Substitutions in a nanobody designed against a Polyporales DRBM domain-containing protein

The target, a DRBM domain-containing protein from Polyporales or possibly one domain of it, is: MSLNDGTVALNNLLQQKNQLTLLSWEESRSGPHHAPLWTSICKINGQEIARGTGAAKYLARDMAAKAAHEYLTQAAAGQ

The starting nanobody is: EVQLVESGGGLVQAGGSLRLSCVASGITDSLYAMAWYRQPPGNERDWVATIVLELEIEADSVKGRFTVSRDNAKNTLYLQMNSLEPEDTATYYCWDRRNRIWGQGTLVTVSS

Predicted structure:
Amino acid sequence: MSLNDGTVALNNLLQQKNQLTLLSWEESRSGPHHAPLWTSICKINGQEIARGTGAAKYLARDMAAKAAHEYLTQAAAGQ
Amino acid sequence: EVQLVESGGGLVQAGGSLRLSCVASGITDSLYAMAWYRQPPGNERDWVATIVLELEIEADSVKGRFTVSRDNAKNTLYLQMNSLEPEDTATYYCWDRRNRIWGQGTLVTVSS
């Protein structure tokens, strides 16, 4: 349904306490023009906490954001 | 080897406050990725708060009432709980994500 569910969830989580100011992204592209691979790295205060990949920049960022949100809320605790 | 020991739980009346502590020891003393969970009687563990790097994040159900913090010099993670309600009754655990270690838990009972 929503194409940006991960990004929205992460932003909502961080909006309190002005913590969005600690969030940054490093994005890069590889592969040929007609079949690019995007990598998006989610960083807190400059340190990587998650990354994602995809055929488009927004897909890679959304994947990274979902992983970051899970990391921060410990959805995978005890796994 | 990392070990986590929670303390500070007890019986408190609704509206009261408690401060929980989680002391970490072992070969990895950093508190850069830690969390608090709670397990109400007969229920699953629920996420309460996370501290990672400089982020301090509390779950919506406790936002405004609970505050997570740390003192790296003492290798201690804190949970300040204010305006306690009976539904906050649970065993509270700290979790170290890097080492995948749970503490033993400390019981908090909130009476009406």

The site combines helical target residues, including Leu13, Leu14, Gln19, Leu22, Tyr71 and Leu72, with Ile44 and Gln47 on strands and Lys17, Asn45 and the tail from Gln74 onward in loops. The binder meets it with CDR2, helped by CDR3 and the framework. Numbering runs sequentially along each chain and follows no antibody scheme. All structures and binding outcomes here are computed, and none is measured. Each step is compared with the parent sequence, the best design up to that point.

The first step changes binder Val52 to Asp, Leu53 to Gly and Glu54 to Trp, all in CDR2. Val52 rests on the target's Tyr71 and Leu72, Leu53 lies against its Ile44 and Gln47, and Glu54 hydrogen-bonds to its Asn45. The predicted effect on binding is strongly unfavorable, and no reliable pose emerges. A charge beside nonpolar side chains could be costly, but the substitutions cannot be judged separately.

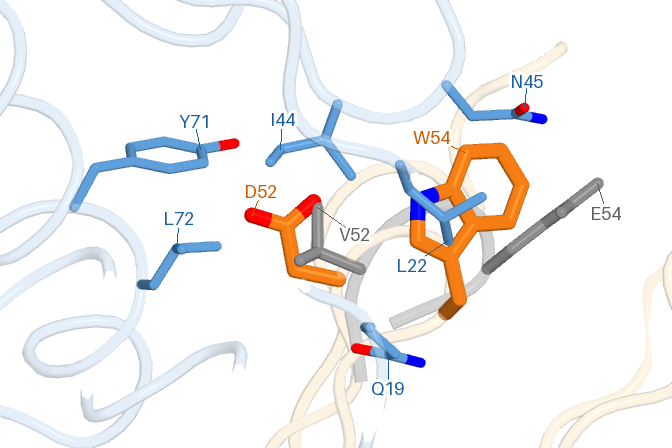
Binder Val52 to Asp and Glu54 to Trp near target Asn45, Tyr71 and Leu72, with old side chains gray, new ones orange and target residues blue. The close-ups each come from a single predicted structure, whose polar contacts are dashed; the text counts only contacts that most of the models share.

Next comes binder Leu55 to Met. The leucine nestles among the target's Leu14, Gln19, Leu22, Ile44 and Leu72. The variant's modelled hold is far weaker, with no dependable placement on the target. Methionine is similarly hydrophobic but unbranched and more flexible, which suggests that this pocket selects for shape as well as greasiness.

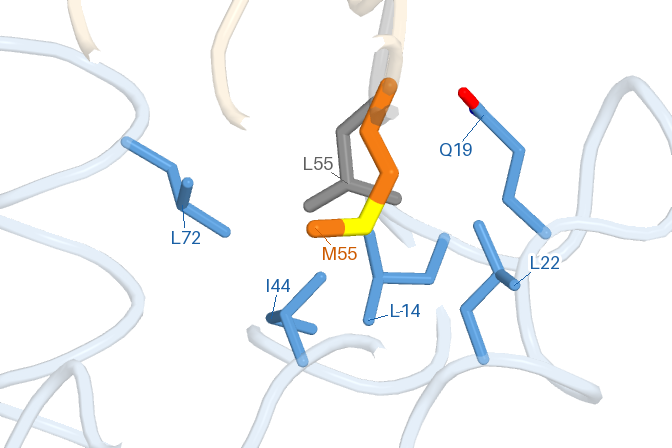
Binder Leu55 to Met, laid onto the parent pose, among target Leu14, Gln19, Leu22, Ile44 and Leu72.

The following step combines binder Ala33 to Val, Leu55 to Phe and Arg100 to Gln. Ala33 in CDR1 grazes target Tyr71, Leu55 occupies its pocket, and Arg100 in CDR3 brushes target Gln79. The set is predicted to fall far short of the parent sequence, and its pose is uncertain. A rigid ring may fit the pocket poorly, though the other substitutions could contribute.

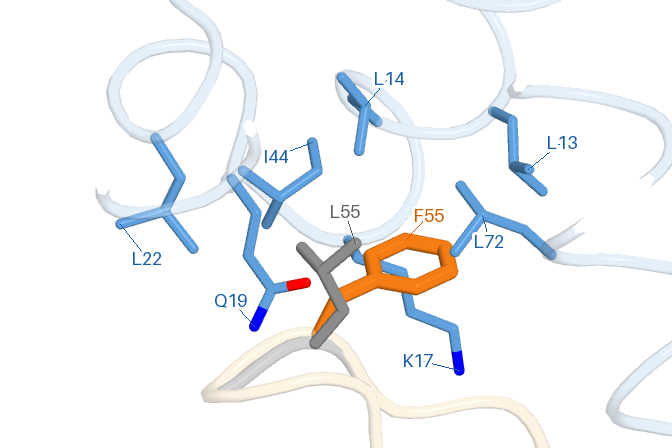
Binder Leu55 to Phe among target Leu13, Leu14, Gln19, Leu22, Ile44 and Leu72.

Now binder Leu31 goes to Asn, Glu54 to Gly and Arg100 to Asn. Leu31 has no steady partner, Glu54 bonds to target Asn45, and Arg100 just reaches target Gln79. Predicted affinity turns out higher, and this becomes the parent sequence. Asn31 and Asn100 remain peripheral, while Gly54 skims the target's Gln19 and Leu22. The binder's Leu53 backbone now bonds to target Asn45, its Tyr37 gains target Ala75 and its Trp47 gains target Leu13, although its Val52 loosens. Glycine may let CDR2 turn more comfortably, but no substitution is isolated.

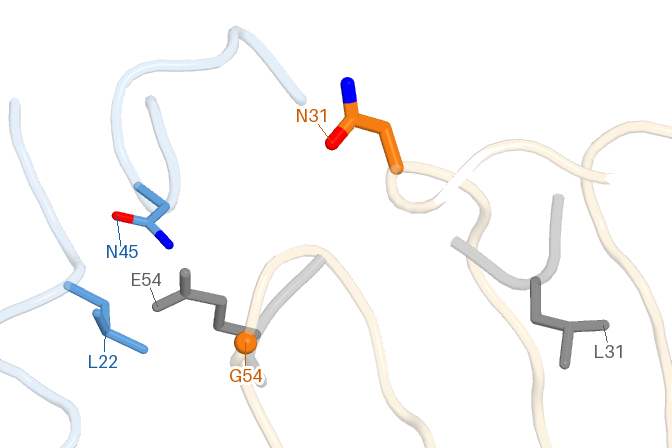
Binder Glu54 to Gly and Leu31 to Asn, with target Leu22 and Asn45.

Binder Thr50 to Ser is then paired with Leu55 to Tyr. Thr50 lies against target Leu72 and hydrogen-bonds to its backbone, beside the pocket holding Leu55. The computed verdict is strongly unfavorable, without a trustworthy pose. Serine keeps the hydroxyl but gives up a methyl, and tyrosine brings a large ring to a leucine-sized space, so either might be responsible.

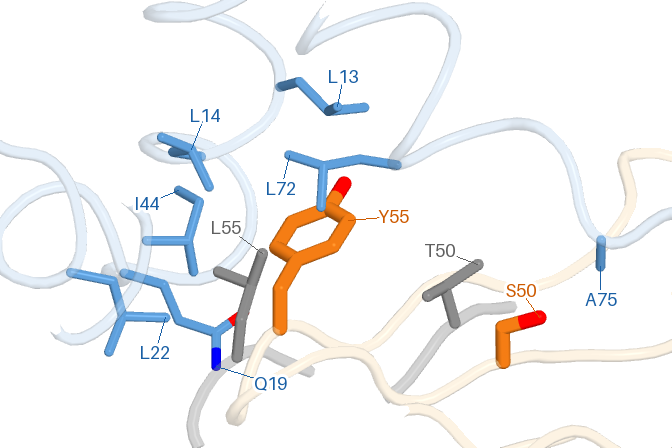
Binder Leu55 to Tyr and Thr50 to Ser, with target Leu14, Leu22, Ile44 and Leu72.

The next substitutions are binder Val52 to Asn and Glu58 to Asp. Val52 now only brushes the target's Ile44, Tyr71 and Leu72, while Glu58 forms a salt bridge with its Lys17 and a backbone hydrogen bond to its Gln16. The predicted grip is much weaker, and the binder finds no settled position. Aspartate may be too short for the bridge, or asparagine too polar for its surroundings.

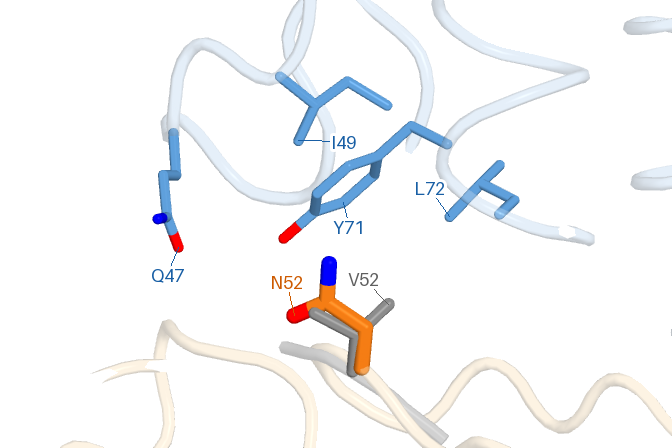
Binder Val52 to Asn near target Gln47, Ile49, Tyr71 and Leu72.

Binder Ala33 to Val, Val52 to Ile and Leu55 to Trp follow together. Ala33 now sits against target Tyr71, Val52 is lightly engaged nearby, and Leu55 fills the pocket. This variant ranks far below the parent sequence in predicted binding and cannot be placed reliably. Every substitution adds bulk, so crowding is a plausible cause.

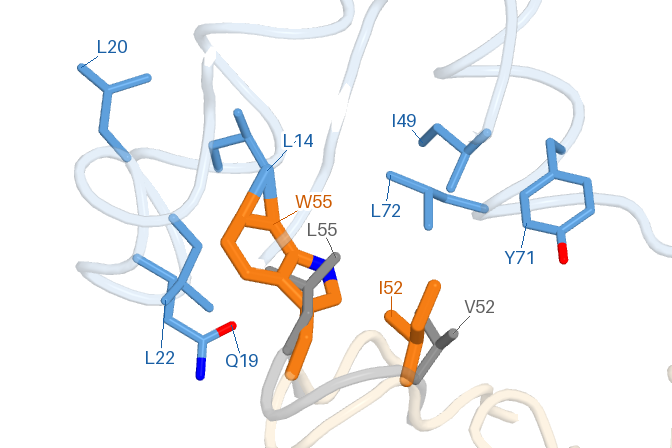
Binder Leu55 to Trp and Val52 to Ile, with target Leu14, Leu22, Tyr71 and Leu72.

Then binder Thr50 goes to Asn and Ile57 to Val. Both original residues touch target Leu72, with Thr50 bonding to its backbone and Ile57 also reaching target Leu13. Expected affinity is much lower, and the pose shifts. Asn50 keeps the hydrogen bond and Val57 keeps Leu13, but neither rests on Leu72. Binder Val52 picks up target Tyr71 and Leu72, while binder Leu55 loses target Ile44. Thinning the cover over Leu72 from both positions at once may unseat the loop.

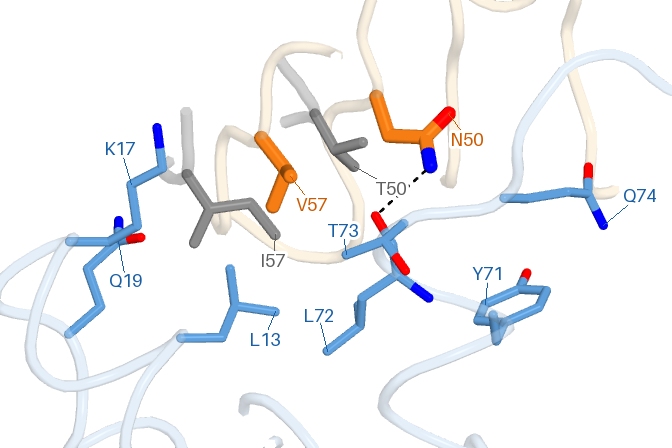
Binder Ile57 to Val and Thr50 to Asn, with target Leu13, Tyr71, Leu72 and Thr73.

Binder Ala33 to Val is now made alone, where the alanine meets target Tyr71. The prediction for binding is unfavorable. Valine still touches the ring, and the binder's Trp95 and Arg97 gain contacts with target Gln74, but its Tyr37 and Trp95 lose their packing on target Ala75, and Trp95 also leaves target Ala76. The extra bulk seems to alter how the target's tail lies on the binder.

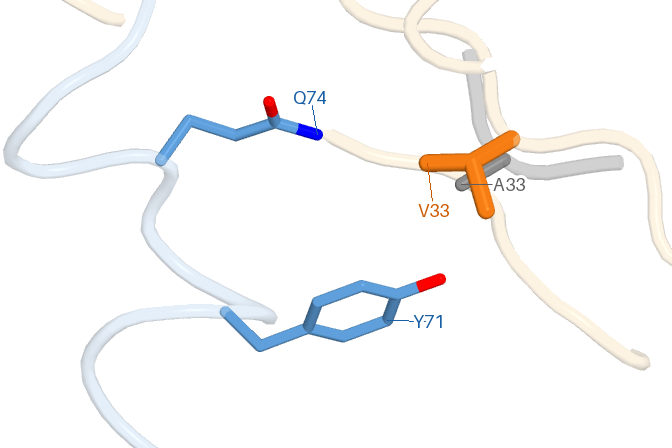
Binder Ala33 to Val beside target Tyr71 and Gln74.

The next step takes binder Gly54 back to Glu, Leu55 to Ile and Glu58 to Asp. Gly54 skims target Gln19 and Leu22, Leu55 sits in the pocket, and Glu58 pairs with target Lys17. The modelled hold is far weaker, with no credible pose. Isoleucine branches closer to the backbone than leucine and may fit differently, but its effect is entangled with the others.

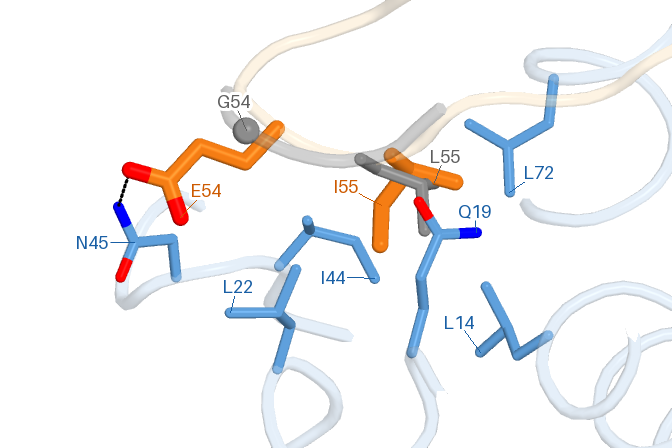
Binder Leu55 to Ile and Gly54 to Glu, with target Leu14, Leu22, Ile44, Asn45 and Leu72.

Binder Ile57 to Trp replaces a side chain lying on target Leu13 and Leu72. It is predicted to underperform the parent sequence. The pose shifts, and the indole meets the target's Lys17, Leu72 and Ala76 while leaving its Leu13. Binder Asn31 gains hydrogen bonds, but binder Trp47 loses target Leu13 and binder Tyr37 loses target Ala75. The ring is probably too large for the original arrangement.

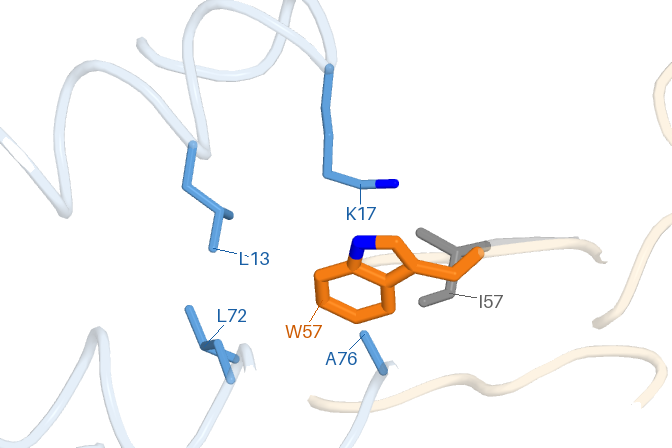
Binder Ile57 to Trp, with the old binder laid onto the new pose, near target Leu13, Lys17, Leu72 and Ala76.

Binder Ala33 to Leu comes with Glu58 to Tyr, changing residues that contact target Tyr71 and Lys17 respectively. Computed affinity drops steeply, and the pose is unresolved. Leucine may crowd Tyr71, and tyrosine cannot form a salt bridge, so there are reasons to suspect both.

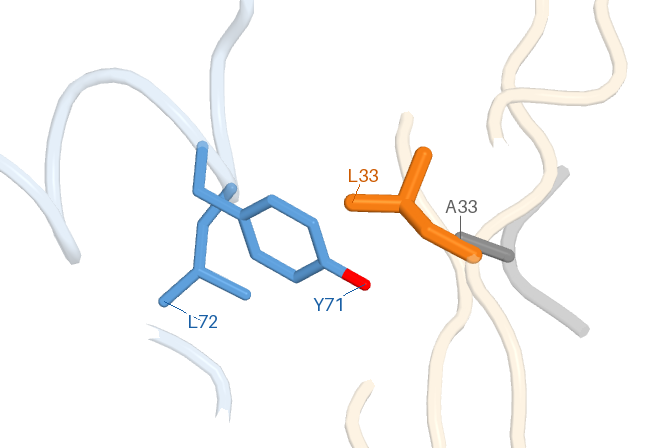
Binder Ala33 to Leu beside target Tyr71 and Leu72.

Next is binder Glu56 to Tyr. The glutamate makes a salt bridge with target Lys17 and a backbone hydrogen bond to target Gln19. The predicted effect on binding is unfavorable. The backbone bond survives and the bridge does not, which suggests that the negative charge is useful even with binder Glu58 nearby.

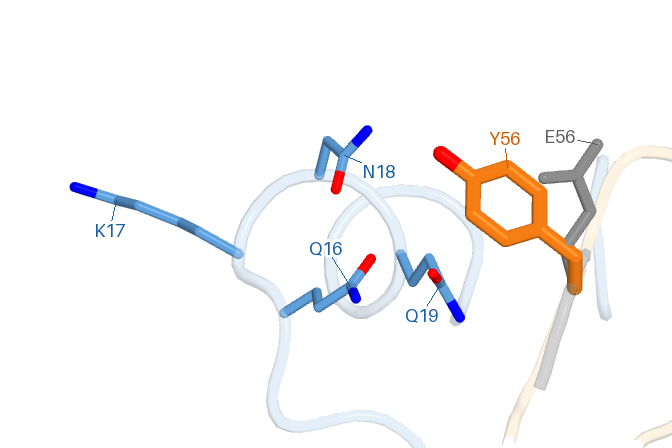
Binder Glu56 to Tyr near target Gln16, Lys17, Asn18 and Gln19.

Binder Leu53 to Thr, Ile57 to Thr and Arg97 to Tyr are made together. Leu53 covers target Ile44 and Gln47, Ile57 covers target Leu13 and Leu72, and Arg97 lies along target Tyr71, bonding to the backbone there and at Gln74. The expected hold is much weaker, and no convincing pose is found. Hydroxyls enter largely nonpolar contacts just as arginine's hydrogen-bond donors disappear, and either could matter.

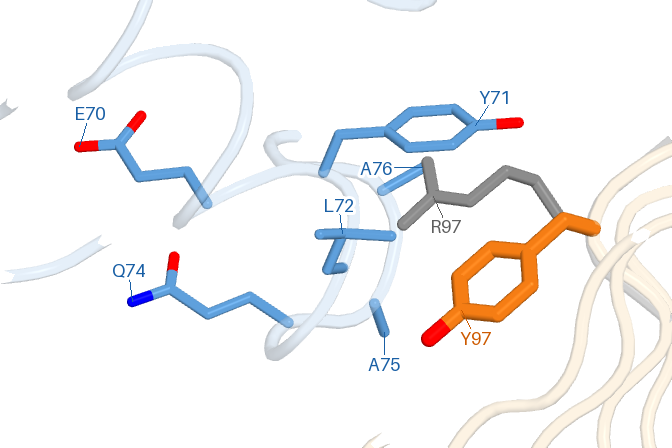
Binder Arg97 to Tyr, laid onto the parent pose, near target Glu70, Tyr71, Leu72 and Gln74.

Binder Leu53 to Ala shortens the side chain on target Ile44 and Gln47, at a position whose backbone bonds to target Asn45. The variant outperforms the parent sequence in predicted binding and replaces it. Alanine keeps all those contacts, while binder Asn31 reaches target Gln47 and the backbone of binder Glu56 bonds to target Lys17. A methyl appears sufficient here, and may let the neighboring loops settle closer.

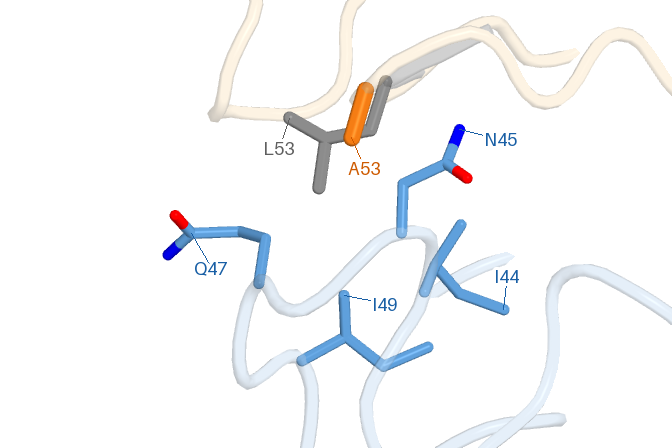
Binder Leu53 to Ala beside target Ile44, Asn45, Gln47 and Ile49.

Then binder Ile57 goes to Val and Asn99 to Ser. Ile57 currently touches the target's Leu13, Gln16 and Leu72, and Asn99 has no steady contact. Modelled affinity turns out higher, making this the parent sequence. Val57 retains only Leu13, Ser99 has no steady partner either, and binder Glu56 loses its backbone bond to target Lys17. The contacts do not explain the gain. Valine is at least acceptable here, so the earlier loss may reflect the accompanying Thr50 to Asn or the different background.

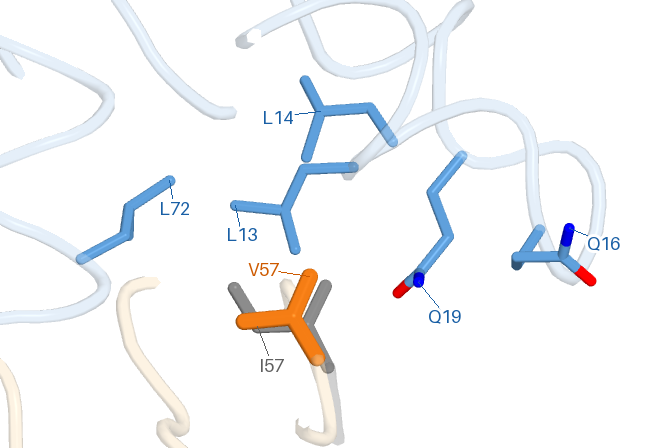
Binder Ile57 to Val among target Leu13, Leu14, Gln16, Gln19 and Leu72.

Binder Ala33 to Val is made on this new background, where alanine both touches target Tyr71 and hydrogen-bonds to it through the backbone. The predicted effect on binding is strongly unfavorable. Valine keeps the packing but loses that bond, and binder Glu56 loses its salt bridge to target Lys17. As before, the branched side chain seems to disturb contacts well beyond its own.

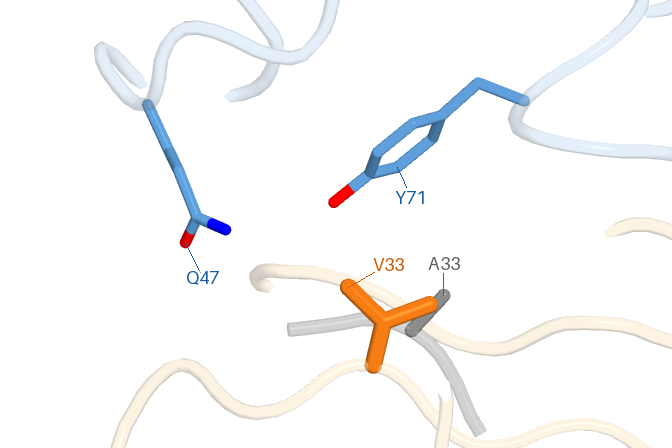
Binder Ala33 to Val with target Gln47 and Tyr71.

Binder Ala53 to Val, Gly54 to Tyr and Asn100 to Thr come next. Ala53 contacts target Ile44 and Asn45, Gly54 skims target Gln19, Leu22 and Asn45, and Asn100 brushes target Ala76 and Ala77. The computed grip is far weaker, with no reliable pose. Added bulk in the CDR2 turn is a reasonable suspect, though unproven.

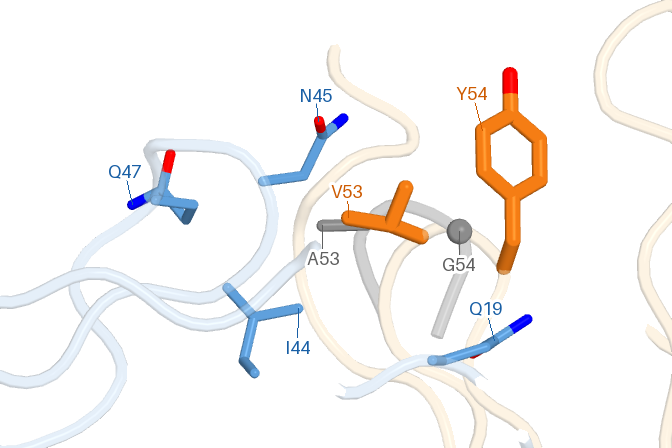
Binder Ala53 to Val and Gly54 to Tyr, with target Gln19, Ile44, Asn45 and Gln47.

Binder Asn31 and Ala53 then both return to Leu, alongside Asn100 to Gln. Asn31 rests on target Gln47, Ala53 contacts target Ile44 and Asn45, and Asn100 grazes the tail. The set is predicted to bind far less well than the parent sequence. Both leucines touch target Gln47, and Gln100 stays marginal. Binder Arg97 gains a bond to target Ala77, but binder Ala33 loses target Tyr71 and binder Leu55 loses target Gln19. The leucines may prop the binder away, consistent with the benefit of Leu53 to Ala alone.

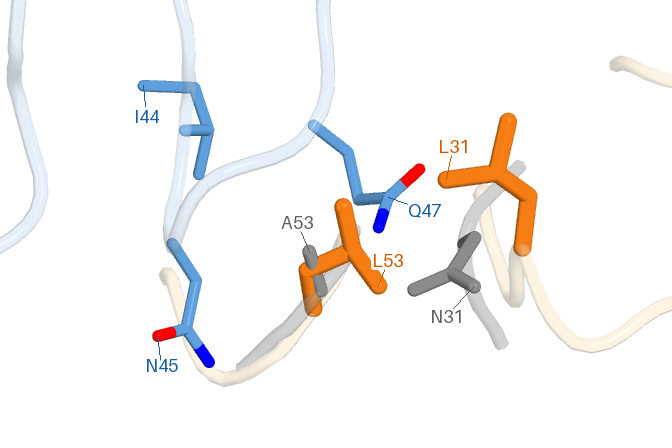
Binder Ala53 to Leu and Asn31 to Leu beside target Ile44, Asn45 and Gln47.

The best design overall carries Leu31 to Asn, Leu53 to Ala, Glu54 to Gly, Ile57 to Val, Asn99 to Ser and Arg100 to Asn. Its predicted binding is far better than the starting nanobody's, although the modelled interface is only moderately certain.

Its sequence is: EVQLVESGGGLVQAGGSLRLSCVASGITDSNYAMAWYRQPPGNERDWVATIVAGLEVEADSVKGRFTVSRDNAKNTLYLQMNSLEPEDTATYYCWDRRSNIWGQGTLVTVSS

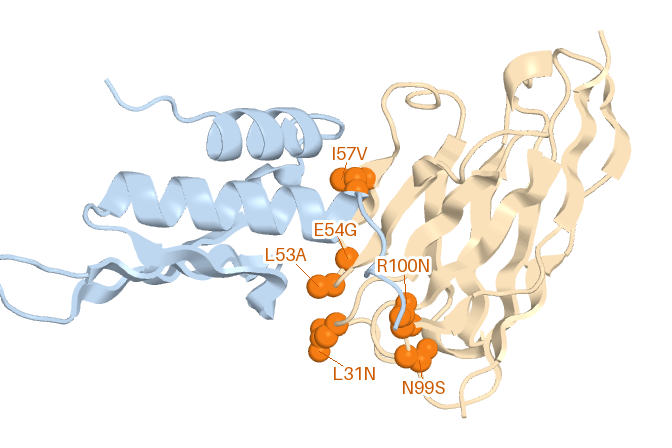
The whole final complex, with the target pale blue, the binder pale orange and side chains that differ from the start as orange spheres.

For this target, the predictions favor a leucine at binder position 55, in the pocket formed by target Leu14, Gln19, Leu22, Ile44 and Leu72. Every variant replacing it fares much worse, though only methionine is tested alone. Around it they favor small side chains: alanine at binder position 33 against target Tyr71, alanine at 53 against target Ile44 and, on evidence from combined substitutions, glycine at 54. Binder position 57 suits a modest aliphatic residue, valine or isoleucine, on target Leu13.

The favored design also keeps glutamates at binder positions 56 and 58 for target Lys17, with the clearer evidence at 56. Binder Thr50 and Arg97 hydrogen-bond to the target backbone around Tyr71, Leu72 and Gln74, while binder Tyr37, Trp47, Trp95 and Trp102 supply aromatic surface for that helix end and the tail. The predictions argue against enlarging positions 33 and 53, reshaping 55, placing a bulky ring at 57 or giving up the charge at 56.